# Designing a minibinder against a xylose isomerase-like TIM barrel protein

The target was a bacterial xylose isomerase-like TIM barrel domain-containing protein.

Target sequence: MELTEDAGLLLTIENFSGKFSPFITSDDFFEAQREIPQLRLTYDNGNAACGENPVDSFKKCADYVVHAHFKDWDVINHQEEGFREMSDGRYYRPALIEEGNLDTAACWKAMKNYGYKDYVNIEYENNKYPADKAIKKVTEYLKIL

Starting binder sequence: MKIKIKGPEVIKADEPMKEQVIKLKDILLKKVIEKMKPTEIEAEFIKDKNGNLWLKIRAKGDKEVEIWEPIILQ

Backbone model:
Amino acid sequence: MELTEDAGLLLTIENFSGKFSPFITSDDFFEAQREIPQLRLTYDNGNAACGENPVDSFKKCADYVVHAHFKDWDVINHQEEGFREMSDGRYYRPALIEEGNLDTAACWKAMKNYGYKDYVNIEYENNKYPADKAIKKVTEYLKIL
Amino acid sequence: MKIKIKGPEVIKADEPMKEQVIKLKDILLKKVIEKMKPTEIEAEFIKDKNGNLWLKIRAKGDKEVEIWEPIILQ
């Protein structure tokens, strides 16, 4: 009989977007995963976009994605109130999915084409809309993709 | 460069995947050091009230930054 101490447990980390974040891109993930075979990814399309093309990031990591966060950003090239500098040197503010600057349709289609079937957490950190209206707008948009 | 590690001693020996969690901390610290070249860096494992594990990295150089990474075992 062969037993392992990890008993099938997985270690999961989310890619993050801050200027000095140590873990943004698919390269960051695989560098760590080669050292930690049990490492899995919570894929966040918006955070990936701060370091590389988020569709490419998902496609490279897809076999290791066990949870997903999904969001959109307004993106500009200069400091402005409400915007935060990210790792690519650009400035980002939360936006409702579809209304920002990311190609969220391409990200969503890449996940569907792969056959991703686990949970997706819709992130909306803005108050432009009430939460129930924001979720409804996002859900209707994603259904037609 | 001064390196200070906090919290490793609060991860109990029986914590599942302790070795992998510590290795992940070391990988992330190395990346922050490479990107920022800090004069001081601290890492701390923190359990929240729900038992979720976080790695907090505080790095000081020309700027001071604080990075929080959730660590999930499933």
């Amino acid at each position: 009989m062969e037993l392992t101490e990890d008993a099938g447990l997985l270690l999961t980390i989310e890619n993050f977007s801050g200027k000095f974040s140590p873990f943004i891109t698919s390269d960051d993930f695989f560098e760590a995963q080669r050292e930690i075979p049990q490492l899995r990814l919570t894929y966040d399309n918006g955070n990936a976009a701060c370091g590389e093309n988020p569709v490419d990031s998902f496609k490279k990591c897809a076999d290791y994605v066990v949870h997903a966060h999904f969001k959109d950003w307004d993106v500009i090239n200069h400091q402005e109130e409400g915007f935060r500098e990210m790792s690519d040197g650009r400035y980002y503010r939360p936006a409702l999915i579809e209304e920002g600057n990311l190609d969220t349709a391409a990200c969503w289609k890449a996940m569907k084409n792969y056959g991703y079937k686990d949970y997706v957490n819709i992130e909306y950190e803005n108050n432009k809309y009430p939460a129930d209206k924001a979720i409804k707008k996002v859900t209707e948009y994603l259904k037609i993709l | 460069m001064k390196i200070k590690i906090k919290g490793p001693e609060v991860i109990k020996a029986d914590e599942p995947m302790k070795e992998q969690v510590i290795k992940l901390k070391d990988i992330l610290l190395k990346k922050v050091i490479e990107k920022m070249k800090p004069t001081e860096i601290e890492a701390e494992f923190i359990k929240d009230k729900n038992g979720n594990l976080w790695l907090k990295i505080r790095a000081k150089g020309d700027k001071e930054v604080e990075i929080w990474e959730p660590i999930i075992l499933q």

All structures and shifts in binding described here were computed, and none was checked by experiment.

## Mutant 1: Q74Y

The binder's last residue, Q74, hydrogen-bonded to target T12 and paired backbone to backbone with target L10. With tyrosine there, the design ranked about level with the start, which remained the running best. Y74 kept the backbone pairing, packed on target L10 and V66, and traded the T12 bond for one to the V66 backbone. Gains and losses may have cancelled.

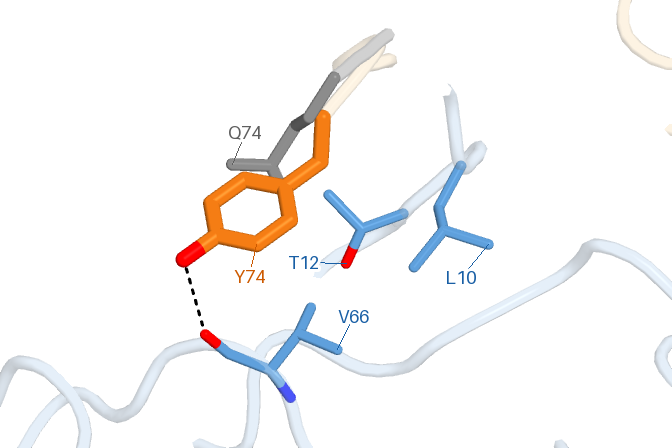
Binder change Q74Y beside target L10, T12 and V66, with the old side chain gray, the new one orange and target residues blue. Throughout, dashed lines are the polar contacts of just the one model drawn; the text counts only contacts that most of the models share.

## Mutant 2: M17S

M17, in the binder's first helix, lay against target L9, L10, L11 and Q38. Replacing it with serine made the modelled interface deteriorate sharply, and the change was dropped. No reliable binding pose emerged. A short, polar side chain probably could not cover this leucine-rich patch as methionine had.

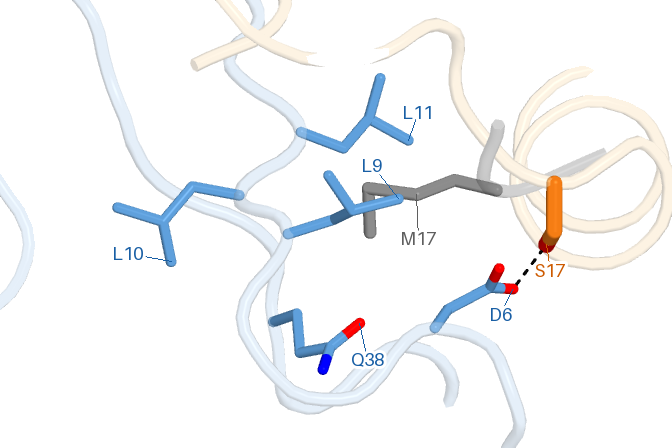
Binder change M17S near target L9, L10, L11 and Q38.

## Mutant 3: Q20E

One helical turn along, binder Q20 rested on target I36. The glutamate mutant scored below the running best and was set aside. E20 touched target Q38 instead of I36, while binder P16 and M17 lost some packing. Glutamate resembles glutamine in shape, so the likely cost was a negative charge beside nonpolar I36 and the target's acidic E35.

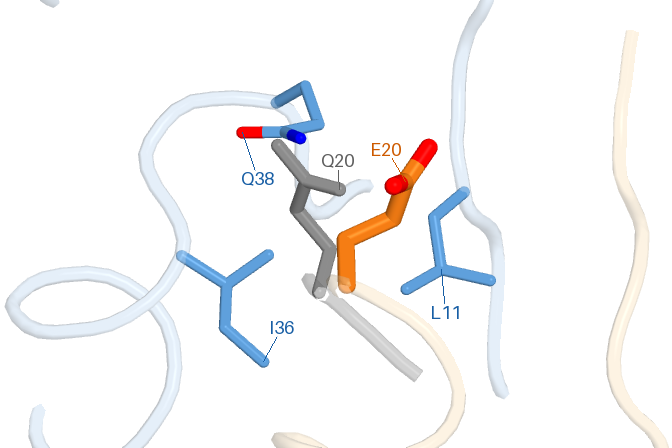
Binder change Q20E with target L11, I36 and Q38.

## Mutant 4: Q20L

The same glutamine, with its contact to target I36, was next replaced by leucine. Predicted affinity rose, and Q20L became the running best. L20 reached both I36 and Q38 of the target, suggesting that a nonpolar side chain suited this spot. Binder P16 and M17 lost the same contacts as in Q20E, so those losses were unlikely to explain that mutant's decline.

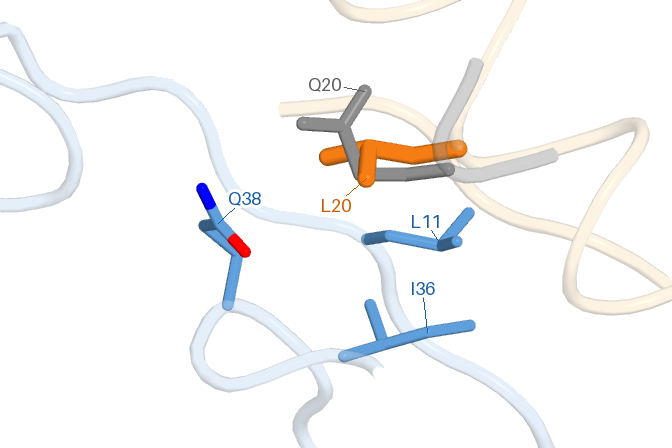
Binder change Q20L with target L11, I36 and Q38.

## Mutant 5: M36K

Binder M36, toward the end of the first helix, leaned on target F20. Lysine left the ranking essentially unchanged and was not adopted. K36 still packed on F20, although binder E69 lost touch with target I13. Lysine's hydrocarbon stem can stand in for methionine where its charged tip stays in water, as it presumably did here.

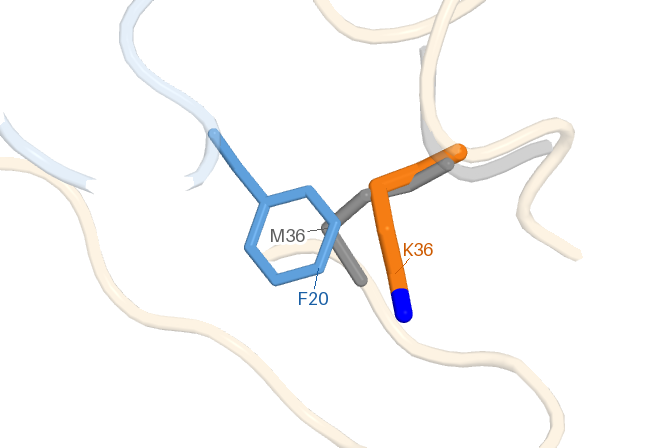
Binder change M36K beside target F20.

## Mutant 6: L28E

In the middle of the helix, binder L28 contacted target I13, P22 and F23. The glutamate mutant ranked far lower than the running best and was discarded. It could not be placed on the target with confidence. A carboxylate among these nonpolar residues would probably have shed its water without finding a compensating partner.

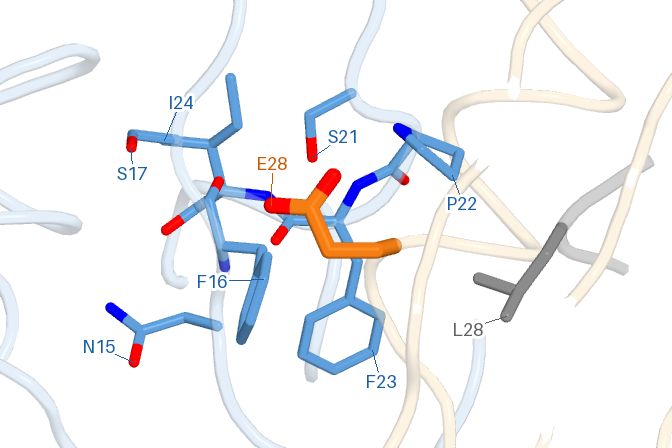
Binder change L28E, overlaid on the earlier design's pose, near target F16, S21, P22 and F23.

## Mutant 7: K35R

Binder K35 packed on target F20 and hydrogen-bonded to the backbone of target S21. With arginine, the modelled interface improved, making Q20L/K35R the running best. R35 kept the S21 bond and formed a salt bridge with target D28, though the F20 contact was lost, as was that of binder L20 with target I36. Arginine's longer reach and broad guanidinium group likely let it serve two polar partners at once.

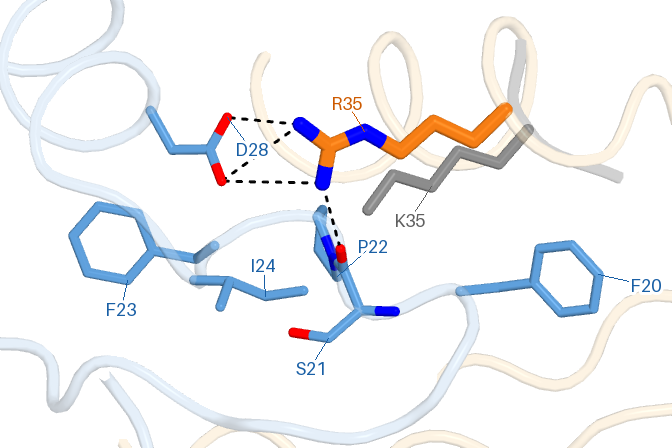
Binder change K35R with target F20, S21 and D28.

## Mutant 8: L28W

In the new running best, binder L28 packed only on target P22. Tryptophan at this position was expected to hurt binding and was not kept. W28 touched target I13 as well as P22, but binder L24 came away from target L39. The large ring may have wedged the helix out of its preferred seat, at a cost greater than the added contact repaid.

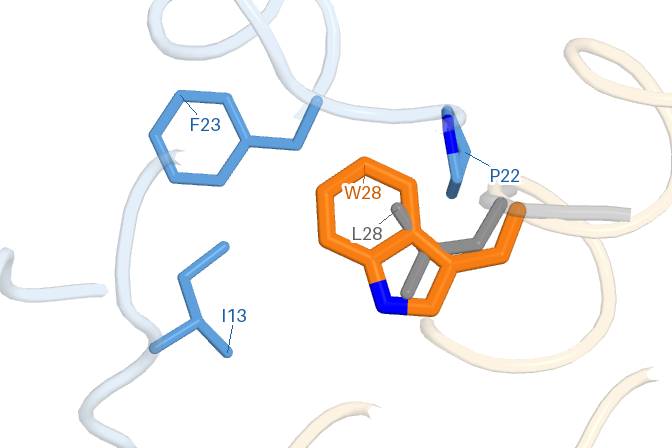
Binder change L28W with target I13, P22 and F23.

## Mutant 9: P70I

P70, in the binder's fourth strand, sat against target E14. Isoleucine scored about the same, so proline stayed. I70 packed on target F16 instead, and binder M17 and L73 gained contact with target L11. Why this extra nonpolar packing brought no predicted benefit was not evident from the contacts.

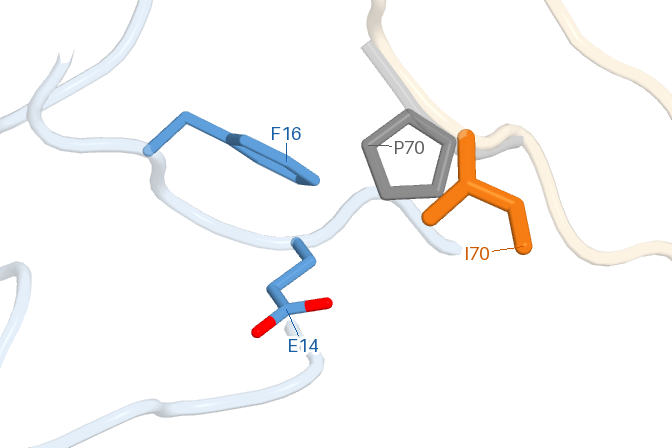
Binder change P70I beside target E14 and F16.

## Mutant 10: L28G

Changing binder L28 to glycine removed the side chain that rested on target P22. Predicted affinity held roughly steady, and the running best was retained. G28 only grazed target P22 and F23, but binder L24, I27 and E69 all gained contact with F23. The neighbors apparently made up for the missing leucine, so this position tolerated an absent side chain better than bulk or negative charge.

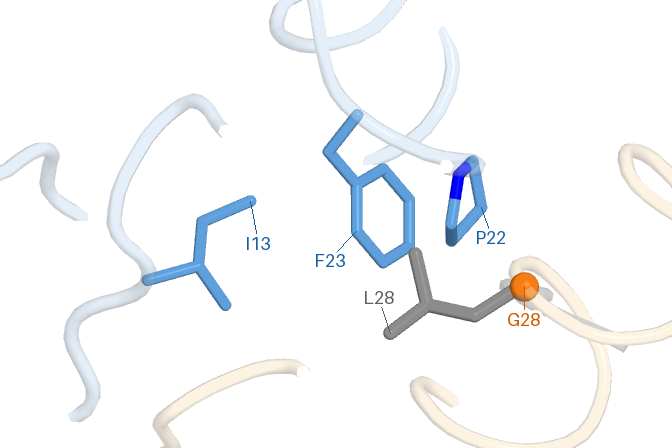
Binder change L28G with target I13, P22 and F23.

## Mutant 11: L24I

Binder L24 reached from the helix into a cluster formed by target L11, I13, I36 and L39. Its isomer isoleucine ranked lower and was rejected. I24 kept the other contacts but missed L39, a loss not offset by binder M17 regaining target L11. Isoleucine branches closer to the backbone, which probably gave it the wrong shape to fill the cluster.

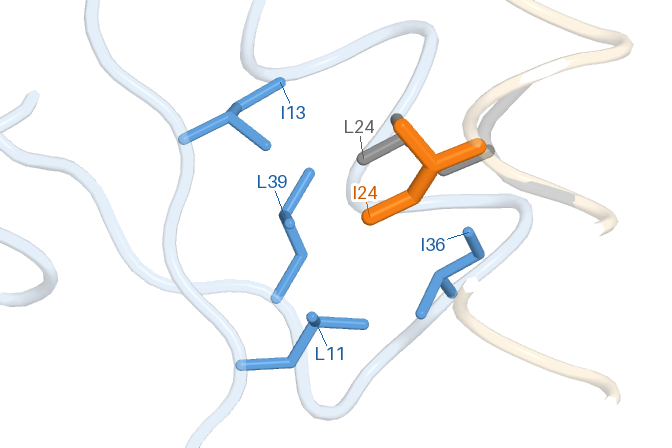
Binder change L24I among target L11, I13, I36 and L39.

## Mutant 12: L24D

Aspartate was then tried in place of binder L24, the partner of target L11, I13, I36 and L39. Predicted affinity fell steeply, and leucine was kept. The mutant had no dependable pose. Aspartate branches like leucine but is shorter and charged, so it likely both underfilled the cluster and brought a charge into oily surroundings.

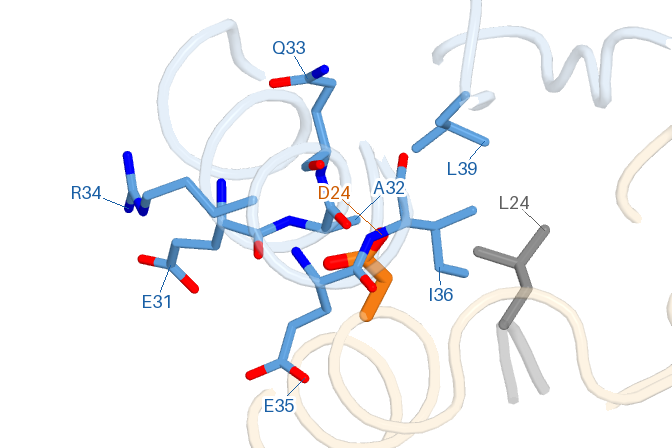
Binder change L24D, overlaid on the earlier design's pose, near target A32, E35, I36 and L39.

## Mutant 13: E69N

From the fourth strand, binder E69 lay across target I13 and F16. Asparagine made no clear difference to the ranking and was not carried forward. The shorter N69 merely brushed target I13, F16 and P22. Either the glutamate's packing had contributed little, or losing it was balanced by removing a negative charge near target E14.

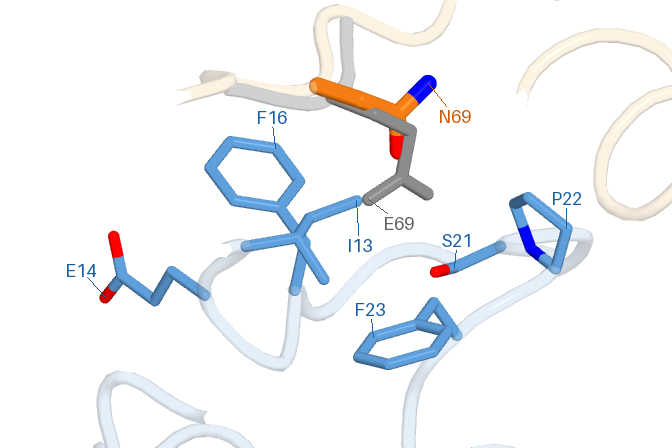
Binder change E69N near target I13, E14, F16 and P22.

## Mutant 14: L20F

At this stage binder L20 touched only target Q38. The phenylalanine mutant ranked alongside the running best without displacing it. F20 of the binder spread over target I36, P37 and Q38, and binder M17 and L73 also gained packing, but binder K23 lost its hydrogen bond to the target E35 backbone. The site seemed to accept a larger nonpolar group without rewarding it.

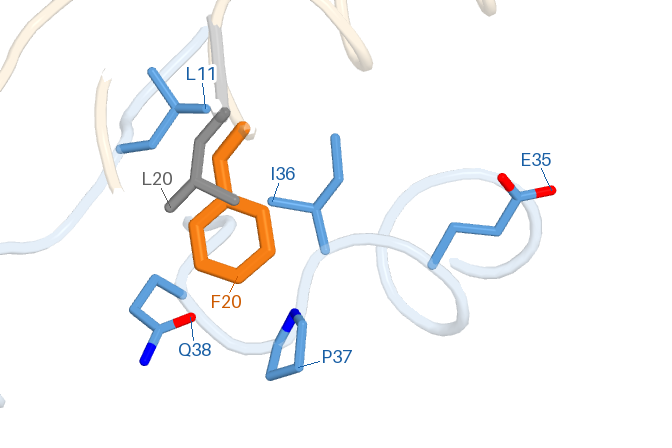
Binder change L20F with target E35, I36, P37 and Q38.

## Mutant 15: Q74N

Binder Q74 now held the target only through its backbone bond to L10. Shortening it to asparagine was predicted to be about neutral, and glutamine remained. N74 preserved that bond and added packing on L10. As with tyrosine, the result suggested that the side chain mattered little where the main chain made the link.

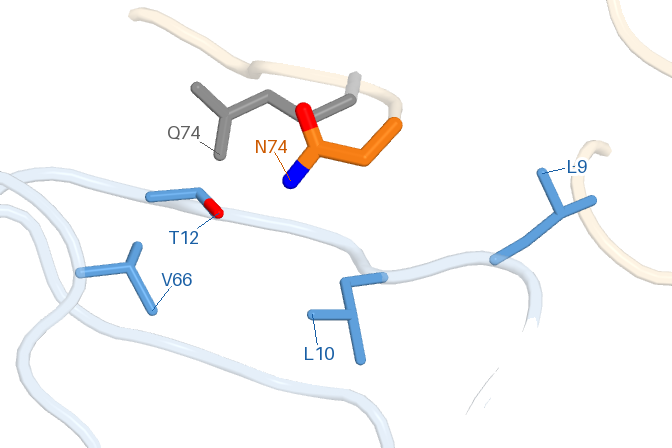
Binder change Q74N near target L9, L10, T12 and V66.

## Mutant 16: E69K

This change reversed the charge of binder E69, which packed on target I13 and F16. The mutant scored above the running best, and Q20L/K35R/E69K took its place. K69 kept both contacts and added a salt bridge to target E14. Elsewhere, binder L20 regained target I36 and binder K31 lost its bridge to target D28. Since uncharged asparagine had not helped, the gain probably came from pairing a positive tip with a stem long enough to pack.

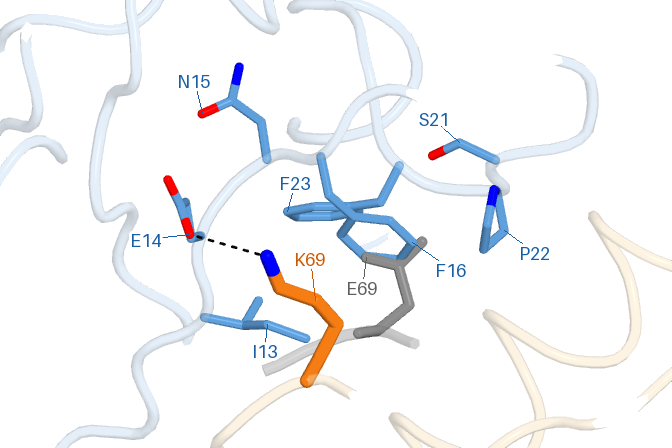
Binder change E69K with target I13, E14 and F16.

## Mutant 17: K23L

Binder K23, in the helix, packed on target E35 and I36 and hydrogen-bonded to the E35 backbone. Leucine neither clearly raised nor lowered predicted affinity, so lysine was retained. L23 kept only the I36 contact, while binder L73 gained one with target L11. The hydrogen bond appeared dispensable, perhaps because water competes well for partners at an interface's edge.

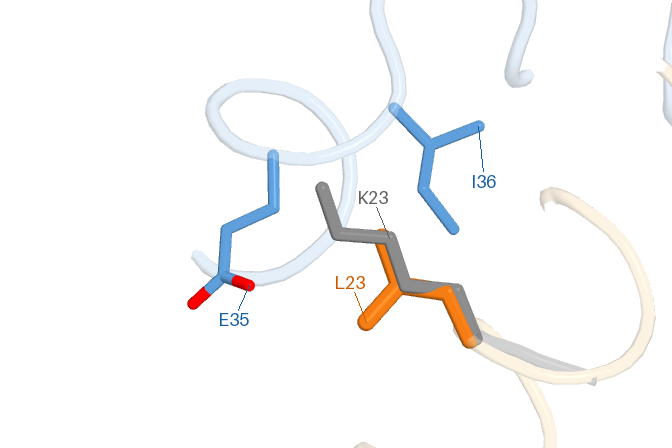
Binder change K23L beside target E35 and I36.

## Mutant 18: V21Q

V21, also in the binder's helix, made only glancing contact with target L11. With glutamine, the design ranked much lower, and the change was abandoned. Q21 scarcely touched L11 either, but the binder shifted on the target, so that binder L24 lost L11 and binder I71 met it instead. The residue's own contacts did not explain the drop, though valine may have helped position the helix within the binder's fold.

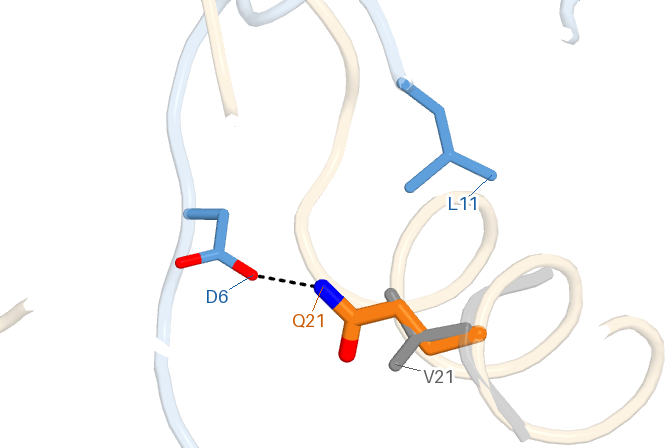
Binder change V21Q near target D6 and L11.

## Mutant 19: K31E

Binder K31 packed on target P22 and formed a salt bridge with the target's E31. Glutamate in its place scored far below the running best and was not taken up. No trustworthy pose was found. The reversal would have broken the bridge and set a negative charge against target D28 and E31, making repulsion the likely cause.

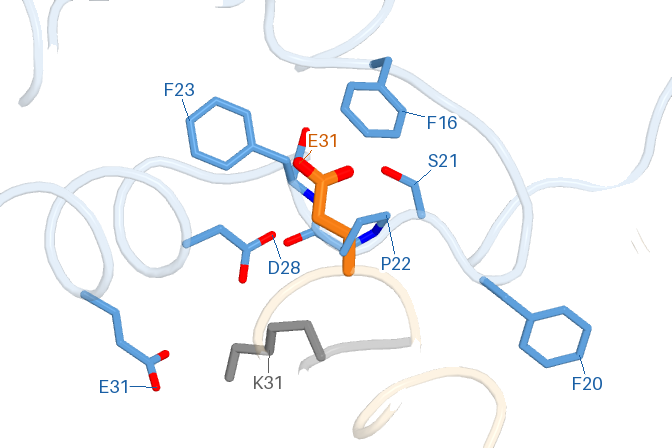
Binder change K31E, overlaid on the earlier design's pose, near target P22, D28 and E31.

## What the target wanted from a binder

The best design overall was Q20L/K35R/E69K, which ranked far higher than the start and had a confidently modelled interface.

Final binder sequence: MKIKIKGPEVIKADEPMKELVIKLKDILLKKVIERMKPTEIEAEFIKDKNGNLWLKIRAKGDKEVEIWKPIILQ

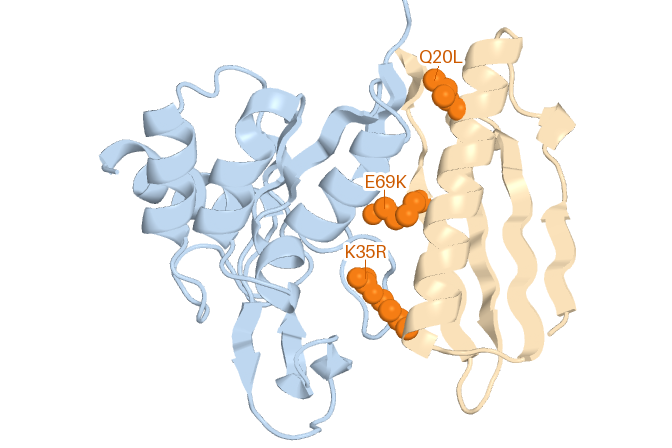
The whole final complex, with the target pale blue, the binder pale orange and side chains that differ from the start as orange spheres.

The predictions favored a nonpolar helix face over the target's L9, L11, I13, I36 and L39. Binder position 24 did best with leucine, and even its isomer fell short. Position 17 favored methionine over serine, position 20 leucine or phenylalanine, and position 21 valine over glutamine, despite hardly touching the target.

Around this patch, the predictions favored long, positively charged side chains facing the target's acids: binder K31 toward target E31, R35 toward D28 and the S21 backbone, and K69 toward E14. Backbone hydrogen bonds from binder I72 and Q74 to target T12 and L10 completed the interface. Binder positions 23, 36, 70 and 74 tolerated the changes tried, with no clear gain.

The clearest thing to avoid was negative charge on the binding face of the helix, which was expected to hurt at binder positions 20, 24, 28 and 31. Bulk at position 28 was also disfavored, and added contacts alone did not reliably raise predicted affinity.